Client: What chemical problem does the bacterial small ribosomal subunit protein bS16 pose for a binder?

Consultant: The site is rich in arginine and lysine, with aromatic and aliphatic side chains among them. A binder must accommodate both the charges and the oily surface.

Client: The target sequence is: MVKIRLKRVGKKFNVIYKIVVADSRAPRDGRFIEEVGNYNPHSKSLNLKKEAIISWLNQGVKPSDTVKRLLTREKVWEEFTSLKNNKN

My starting minibinder is: DEEEYYLQQYLFYLFIKFVQEIYEEEGEPLEFEDDDDYFELFLLFAIEYHDELYENEELYELYEDMYDQMEEDDDAYYEYIQILKQLVEEAQQ

The residues I replace are the binder's, and their partners are the target's. What do your answers rest on?

Consultant: All structures and binding changes here are computed, not measured. Each step is compared with the baseline, the best design so far.

Client: I begin with phenylalanine 39 to methionine and aspartate 51 to glutamate, both in helix 2. Phe39 rests against Arg28, and Asp51 forms a salt bridge with Lys44.

Consultant: The pair is predicted to be harmless, with no real gain, so the baseline stays. Met39 still meets Arg28 and Glu51 still pairs with Lys44, suggesting some tolerance when the chemistry is preserved.

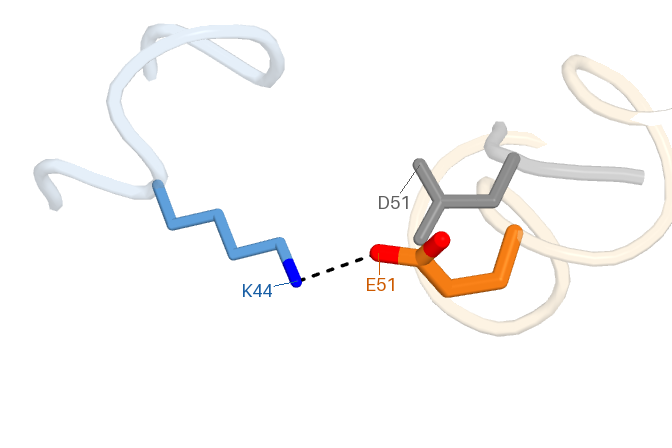
Aspartate 51 to glutamate beside Lys44, with the old side chain gray, the new one orange and target residues blue. Dashes in these pictures mark polar contacts in a single prediction; only those that persist from model to model count as bonds in the text.

Client: What about glutamate 64 to lysine and aspartate 74 to glutamate? Glu64, in helix 3, pairs with Arg8 and lies against Lys12; Asp74 grazes Arg28.

Consultant: This is predicted to be very harmful, leaving no reliable binding arrangement. I suspect the charge reversal, which would put lysine between positive neighbors.

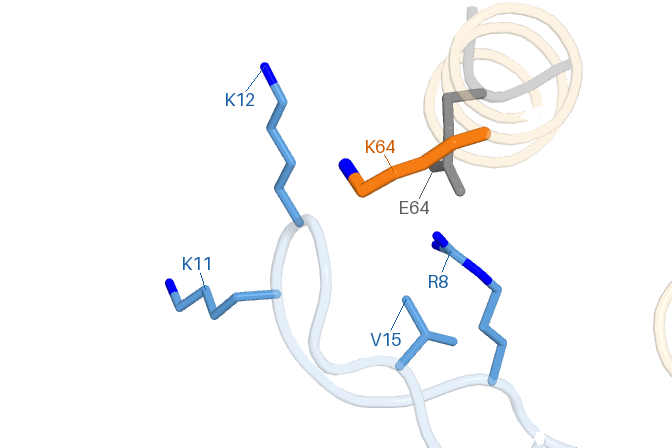
Glutamate 64 to lysine, with the target's Arg8, Lys11, Lys12 and Val15.

Client: Take glutamate 26 to leucine, leucine 43 to phenylalanine and tyrosine 77 to tryptophan. Glu26 pairs with Arg69, Leu43 contacts Leu6 and Arg8, and Tyr77 leans on Arg28.

Consultant: Together they are predicted to be severely harmful, and the binder cannot be placed with confidence. The larger rings may not fit, but no single replacement can be blamed.

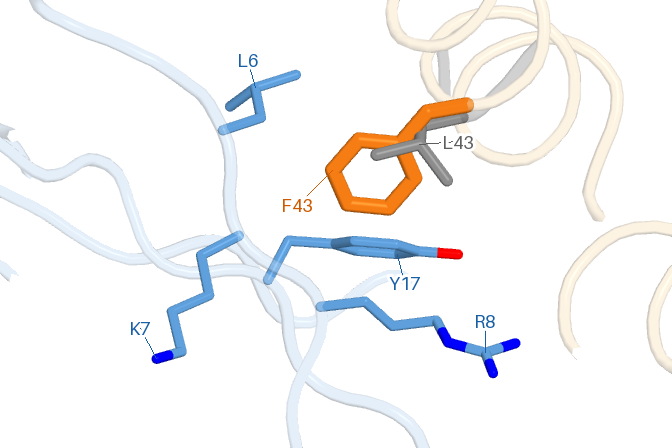
Leucine 43 to phenylalanine, with the target's Leu6, Lys7, Arg8 and Tyr17.

Client: And glutamate 64 to aspartate with aspartate 68 to glutamate? Glu64 engages Arg8 and Lys12, while Asp68 has no consistent partner.

Consultant: That is predicted to be helpful and becomes the baseline. Asp64 keeps both partners, Glu68 just reaches Arg8, and the binder's Tyr67 gains a hydrogen bond to the Arg8 backbone. Adjusting the acids' lengths may seat helix 3 better.

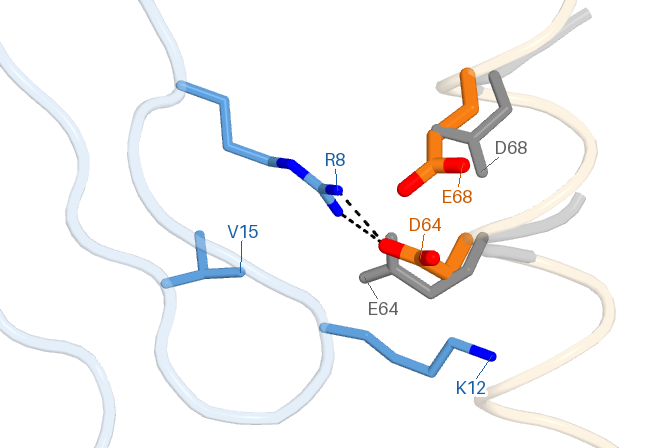
Glutamate 64 to aspartate and aspartate 68 to glutamate, with the target's Arg8, Lys12 and Val15.

Client: Consider glutamate 40 to aspartate, aspartate 51 to arginine and methionine 70 to glutamine. Glu40 pairs with Arg5 and hydrogen-bonds to Ser64 and the Leu6 backbone. Asp51 pairs with Lys44, and Met70 makes a backbone hydrogen bond with Arg28.

Consultant: The set is predicted to be harmful. Asp40 keeps its hydrogen bonds but switches its salt bridge to Arg28, which Gln70 only brushes. Arg51 puts positive charge beside Lys44, a likely cost.

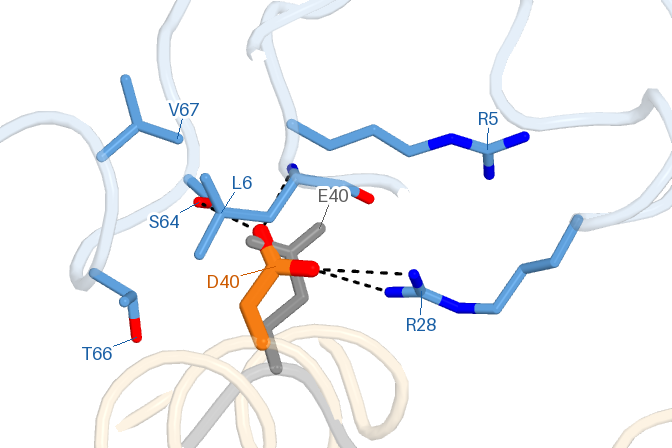
Glutamate 40 to aspartate, with the target's Arg5, Leu6, Arg28, Ser64, Thr66 and Val67.

Client: How do phenylalanine 32 to glutamate, leucine 44 to serine and isoleucine 47 to threonine fare? Phe32, in a loop, lies against Asp65. In helix 2, Leu44 meets Thr66, and Ile47 meets Tyr17 and Tyr39.

Consultant: They are predicted to be strongly harmful. Glu32 faces the like-charged Asp65, Ser44 hardly reaches Thr66, and Thr47 loses Tyr39. Small polar groups probably cover this nonpolar patch poorly.

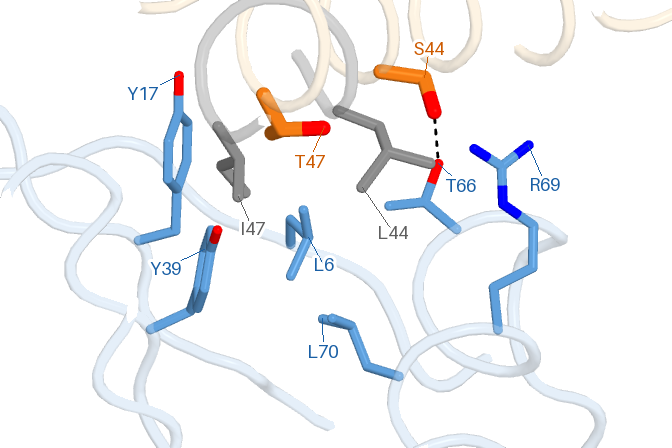
Isoleucine 47 to threonine and leucine 44 to serine, with the target's Leu6, Tyr17, Tyr39, Thr66, Arg69 and Leu70.

Client: In helix 3, try glutamate 61 to valine, tyrosine 67 to phenylalanine and glutamate 68 to proline. Glu61 touches Phe13, Tyr67 rests on Arg8 and bonds to its backbone, and Glu68 skims Arg8.

Consultant: These are predicted to be harmful. All keep their neighbors, but Phe67 lacks the hydrogen-bonding hydroxyl, and the binder's Tyr54 leaves Phe13 and His42. Proline may also distort the helix.

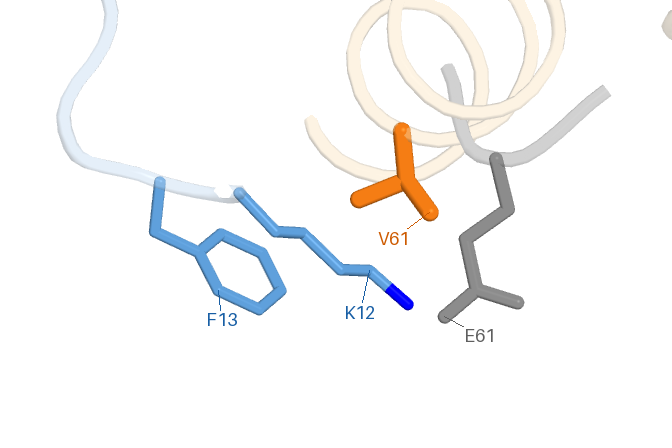
Glutamate 61 to valine, with the target's Lys12 and Phe13.

Client: What of glutamate 26 to phenylalanine and isoleucine 47 to methionine? Glu26, in helix 1, pairs with Arg69; Ile47 contacts Tyr17 and Tyr39.

Consultant: The combination is predicted to be helpful and is carried forward. Phe26 lies against Arg69 and Thr72, while Met47 keeps the tyrosines and adds Leu6 and Leu70. Flexible methionine plausibly fills that hydrophobic patch better, though the ring may contribute too.

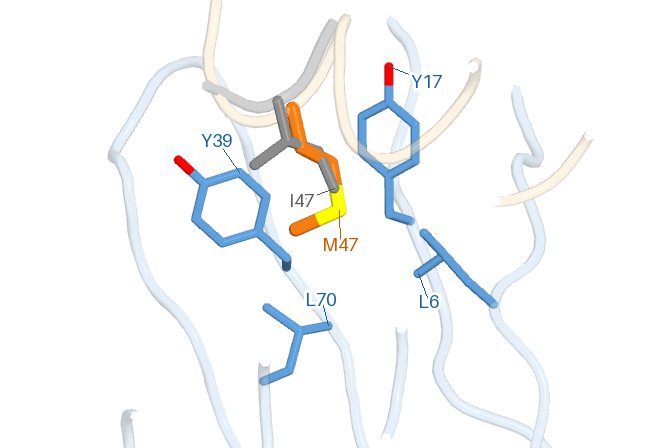
Isoleucine 47 to methionine, with the target's Leu6, Tyr17, Tyr39 and Leu70.

Client: Now aspartate 51 to glutamate, tyrosine 63 to lysine and aspartate 65 to tyrosine. Asp51 pairs with Lys44, Tyr63 brushes Arg8, and the binder's Asp65 has no regular contact.

Consultant: This step is predicted to be harmful. Glu51 retains its salt bridge and Tyr65 finds no partner. Lys63 sits near Arg8, making repulsion the likeliest cause.

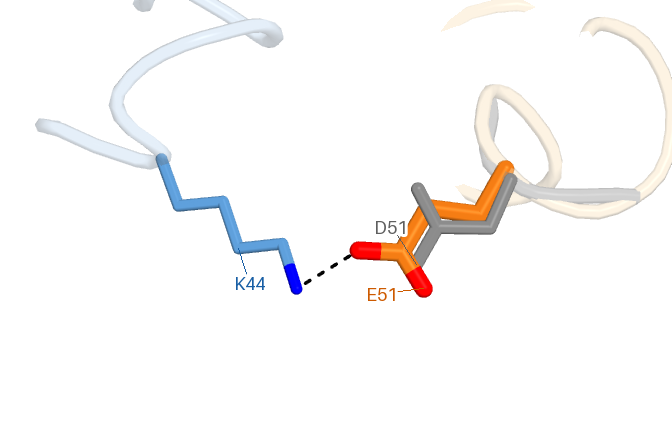
Aspartate 51 to glutamate, beside the target's Lys44.

Client: Suppose aspartate 51 to glutamate comes with glutamate 25 to methionine and phenylalanine 32 to leucine. Asp51 pairs with Lys44, Glu25 now pairs with Arg73, and Phe32 contacts Asp65.

Consultant: That is predicted to be harmless but no better, so the baseline stands. Glu51 and Leu32 keep their partners. Met25 lets go of Arg73, suggesting that this salt bridge is dispensable.

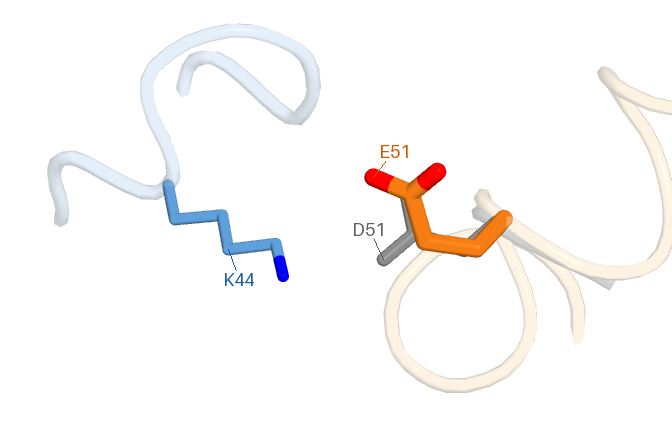
Aspartate 51 to glutamate, shown with the target's Lys44.

Client: And glutamate 25 to alanine, aspartate 34 to glutamate and methionine 47 to serine? Glu25 pairs with Arg73, Asp34 has no steady partner, and Met47 spans Leu6, Tyr17, Tyr39 and Leu70.

Consultant: The change is predicted to be very harmful, despite a new salt bridge from Glu34 to Lys3. Ala25 loses Arg73, but that loss seemed tolerable before. Ser47 no longer reaches either leucine, which probably matters more.

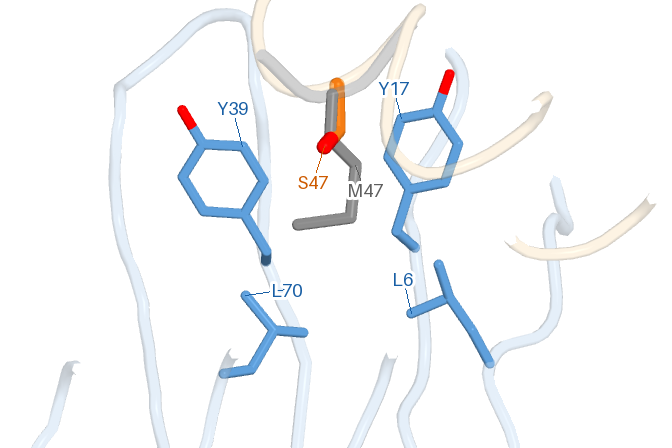
Methionine 47 to serine, with the target's Leu6, Tyr17, Tyr39 and Leu70.

Client: Take phenylalanine 26 to arginine, glutamate 71 to phenylalanine and aspartate 74 to glutamate. Phe26 covers Arg69 and Thr72, Glu71 sits against the like-charged Asp29, and Asp74 pairs with Arg28.

Consultant: Overall this is predicted to be harmful. Phe71 contacts Arg28 and Asp29, and Glu74 keeps its salt bridge. Arg26 turns to Asp65, and the lost packing against the target's helix may outweigh that new pairing.

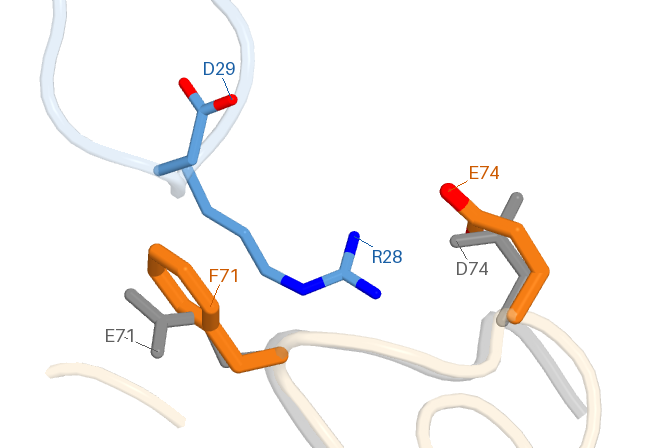
Glutamate 71 to phenylalanine and aspartate 74 to glutamate, with the target's Arg28 and Asp29.

Client: How about leucine 44 to phenylalanine, glutamate 71 to isoleucine and tyrosine 77 to phenylalanine? Leu44 contacts Thr66 and Leu70, Glu71 adjoins Asp29, and Tyr77 rests on Arg28.

Consultant: We have a new baseline, as the trio is predicted to be helpful. Each keeps its partners. Phe44 offers more nonpolar surface and Ile71 removes an acid from beside Asp29; either could explain the gain.

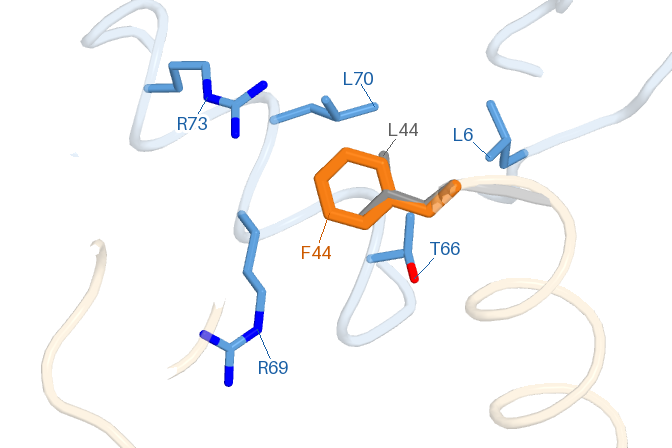
Leucine 44 to phenylalanine, with the target's Leu6, Thr66, Arg69, Leu70 and Arg73.

Client: Consider isoleucine 22 to lysine and histidine 50 to glutamate. Ile22 lies against Arg69, and His50 against Pro41 and His42.

Consultant: The pair is predicted to be harmful. Lys22 makes a backbone hydrogen bond with Arg69 but brings positive charge near Arg73, and Glu50 loses His42. Repulsion and reduced packing are both plausible causes.

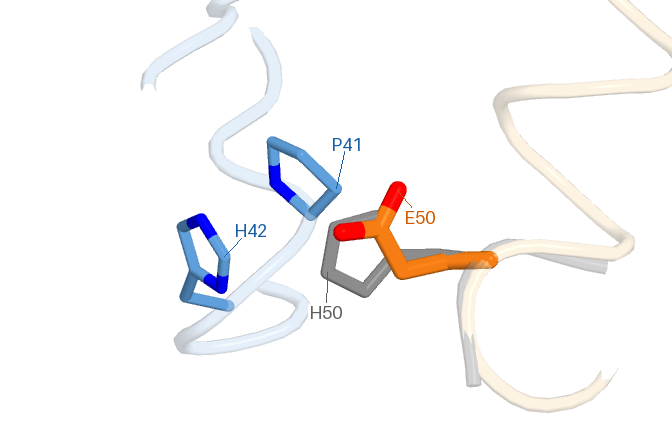
Histidine 50 to glutamate, with the target's Pro41 and His42.

Client: What about tyrosine 23 to lysine, glutamate 31 to lysine and glutamate 48 to aspartate? Tyr23 has no lasting contact, Glu31 makes a backbone hydrogen bond with Asp65, and Glu48 pairs with Arg73.

Consultant: These are predicted to be helpful, and all enter the baseline. Lys23 has no partner, Lys31 grazes Asp65, and Asp48 keeps Arg73, which the binder's Phe44 now also touches. The shorter acid may draw Arg73 toward that ring, but the contacts don't settle the cause.

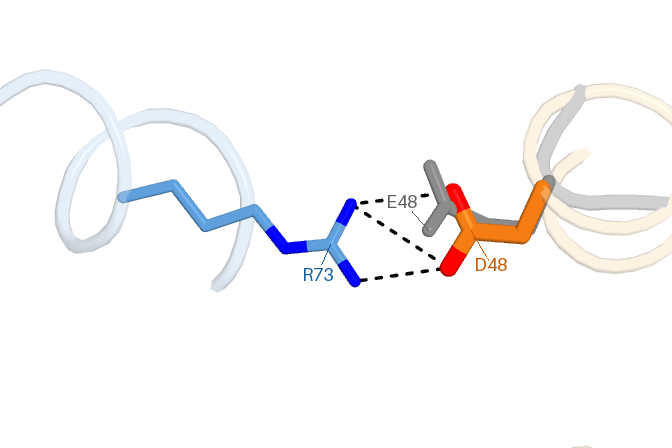
Glutamate 48 to aspartate, beside the target's Arg73.

Client: Try lysine 31 to alanine, glutamate 40 to tryptophan and glutamate 57 to aspartate. Lys31 skims Asp65, Glu40 links Arg5, Leu6 and Ser64, and Glu57 brushes Phe13.

Consultant: This is predicted to be severely harmful, and the binder docks differently. Ala31 still skims Asp65, and Asp57 loses contact. Trp40 occupies the patch around Leu6, Tyr17, Tyr39, Thr66 and Leu70. Losing glutamate's polar anchoring while adding bulk probably drives the shift.

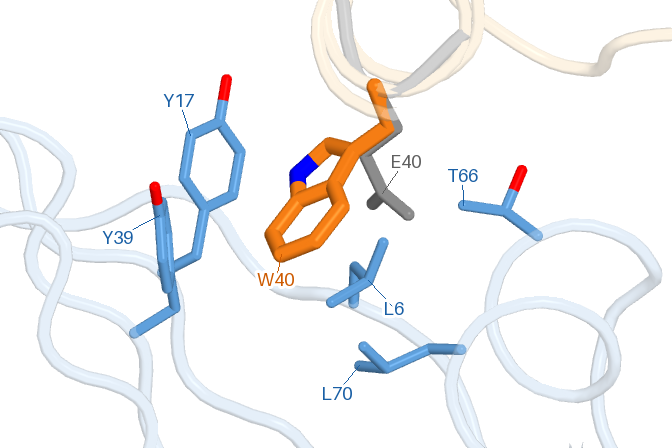
Glutamate 40 to tryptophan, with the old binder laid onto the new pose and the target's Leu6, Tyr17, Tyr39, Thr66 and Leu70.

Client: And methionine 47 to alanine with aspartate 48 to glutamate? Met47 covers Leu6, Tyr17, Tyr39 and Leu70; Asp48 pairs with Arg73.

Consultant: That is predicted to be harmful. Ala47 reaches only the tyrosines, probably leaving the patch underfilled. Glu48 keeps its salt bridge, but the binder's Phe44 loses Arg69 and Arg73, so both replacements may contribute.

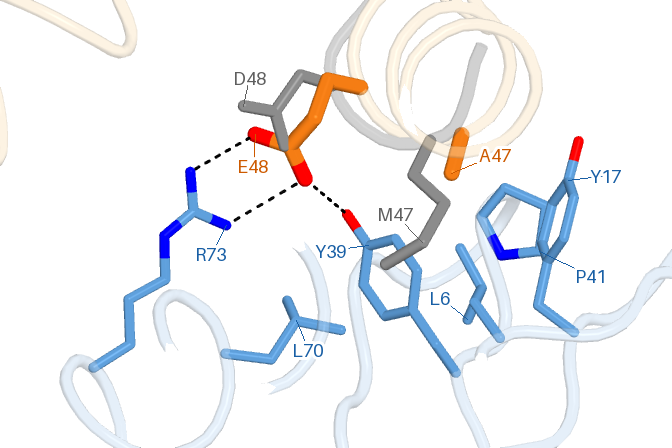
Methionine 47 to alanine and aspartate 48 to glutamate, with the target's Leu6, Tyr17, Tyr39, Pro41, Leu70 and Arg73.

Client: Take glutamate 40 to alanine, leucine 43 to phenylalanine and tyrosine 60 to arginine. Glu40 bonds with Arg5, Leu6 and Ser64. Leu43 lies along Leu6, Lys7 and Arg8, and Tyr60 contacts Lys12 and Phe13, hydrogen-bonding to the latter's backbone.

Consultant: No trustworthy complex emerges; the set is predicted to be extremely harmful. Alanine cannot make glutamate's bonds, phenylalanine may crowd the target's strand, and arginine could repel Lys12.

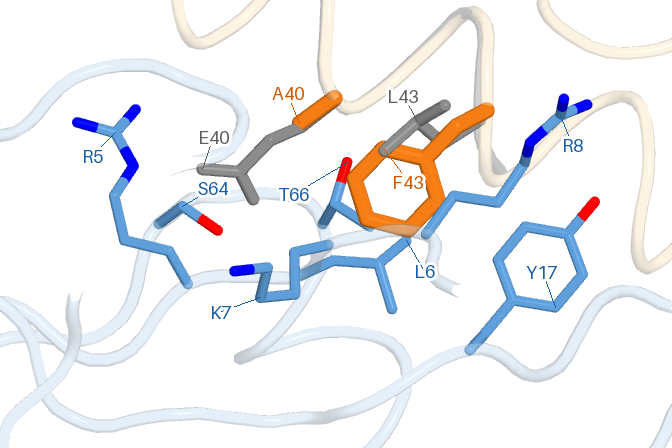
Glutamate 40 to alanine and leucine 43 to phenylalanine, laid onto the earlier design's pose, with the target's Arg5, Leu6, Lys7, Arg8, Tyr17, Ser64 and Thr66.

Client: What happens with methionine 47 to arginine and tyrosine 67 to leucine? Met47 sits among Leu6, Tyr17, Tyr39 and Leu70, and Tyr67 rests on Arg8.

Consultant: They are predicted to be very harmful, with no dependable placement of the binder. Burying a charge in that oily patch is probably costly, and losing the ring against Arg8 may add to it.

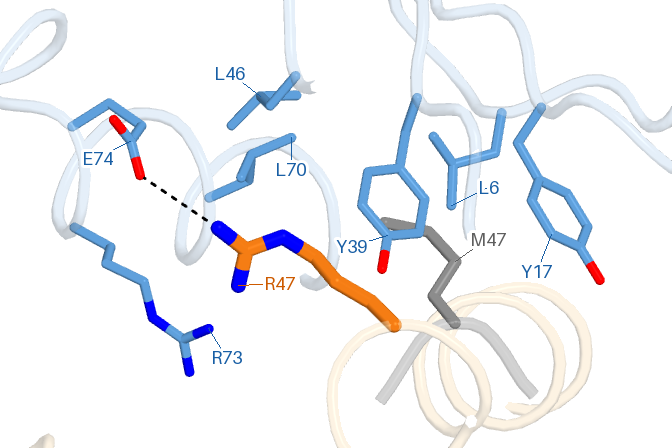
Methionine 47 to arginine, with the target's Leu6, Tyr17, Tyr39, Leu46, Leu70, Arg73 and Glu74.

Client: Which design is best overall?

Consultant: The baseline that gained Lys23, Lys31 and Asp48. It also carries Phe26, Phe44, Met47, Asp64, Glu68, Ile71 and Phe77, and is predicted to bind far better than the start, with a confidently modelled interface.

Its sequence is: DEEEYYLQQYLFYLFIKFVQEIKEEFGEPLKFEDDDDYFELFLFFAMDYHDELYENEELYELYDDMYEQMIEDDDAFYEYIQILKQLVEEAQQ

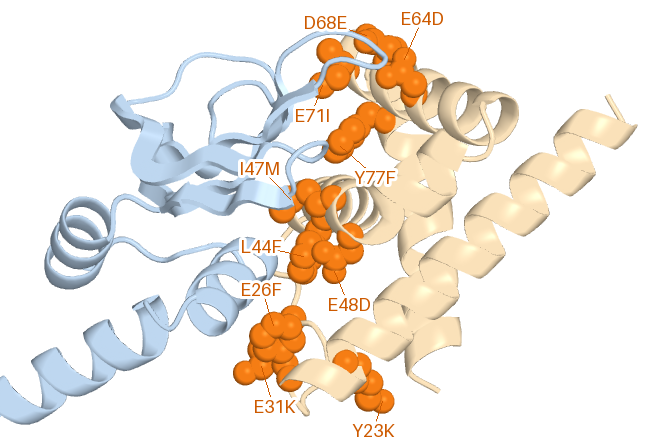
The final complex, with the target pale blue, the binder pale orange and side chains that differ from the start as orange spheres.

Client: So what does this target want from a binder?

Consultant: The predictions favor a hydrophobic center on the binder's helix 2: Met47 among the target's leucines and tyrosines, Leu43 along its strand, and Phe44 against its helix. Beside them, the binder's Glu40 supplies a salt bridge and hydrogen bonds.

Around that center, they favor acids at binder positions 48, 51, 64, 68 and 74, facing the target's Arg73, Lys44, Arg8 and Arg28. Rings suit binder positions 26, 50, 60, 67 and 77, where they lie against basic side chains and loops.

Since replacements came in groups, individual roles remain inferences. The predictions argue against small or charged residues at binder position 47, serine at 44, phenylalanine at 43 and giving up Glu40. They also disfavor positive charge facing the target's arginines and lysines, as at binder positions 22, 51, 63 and 64.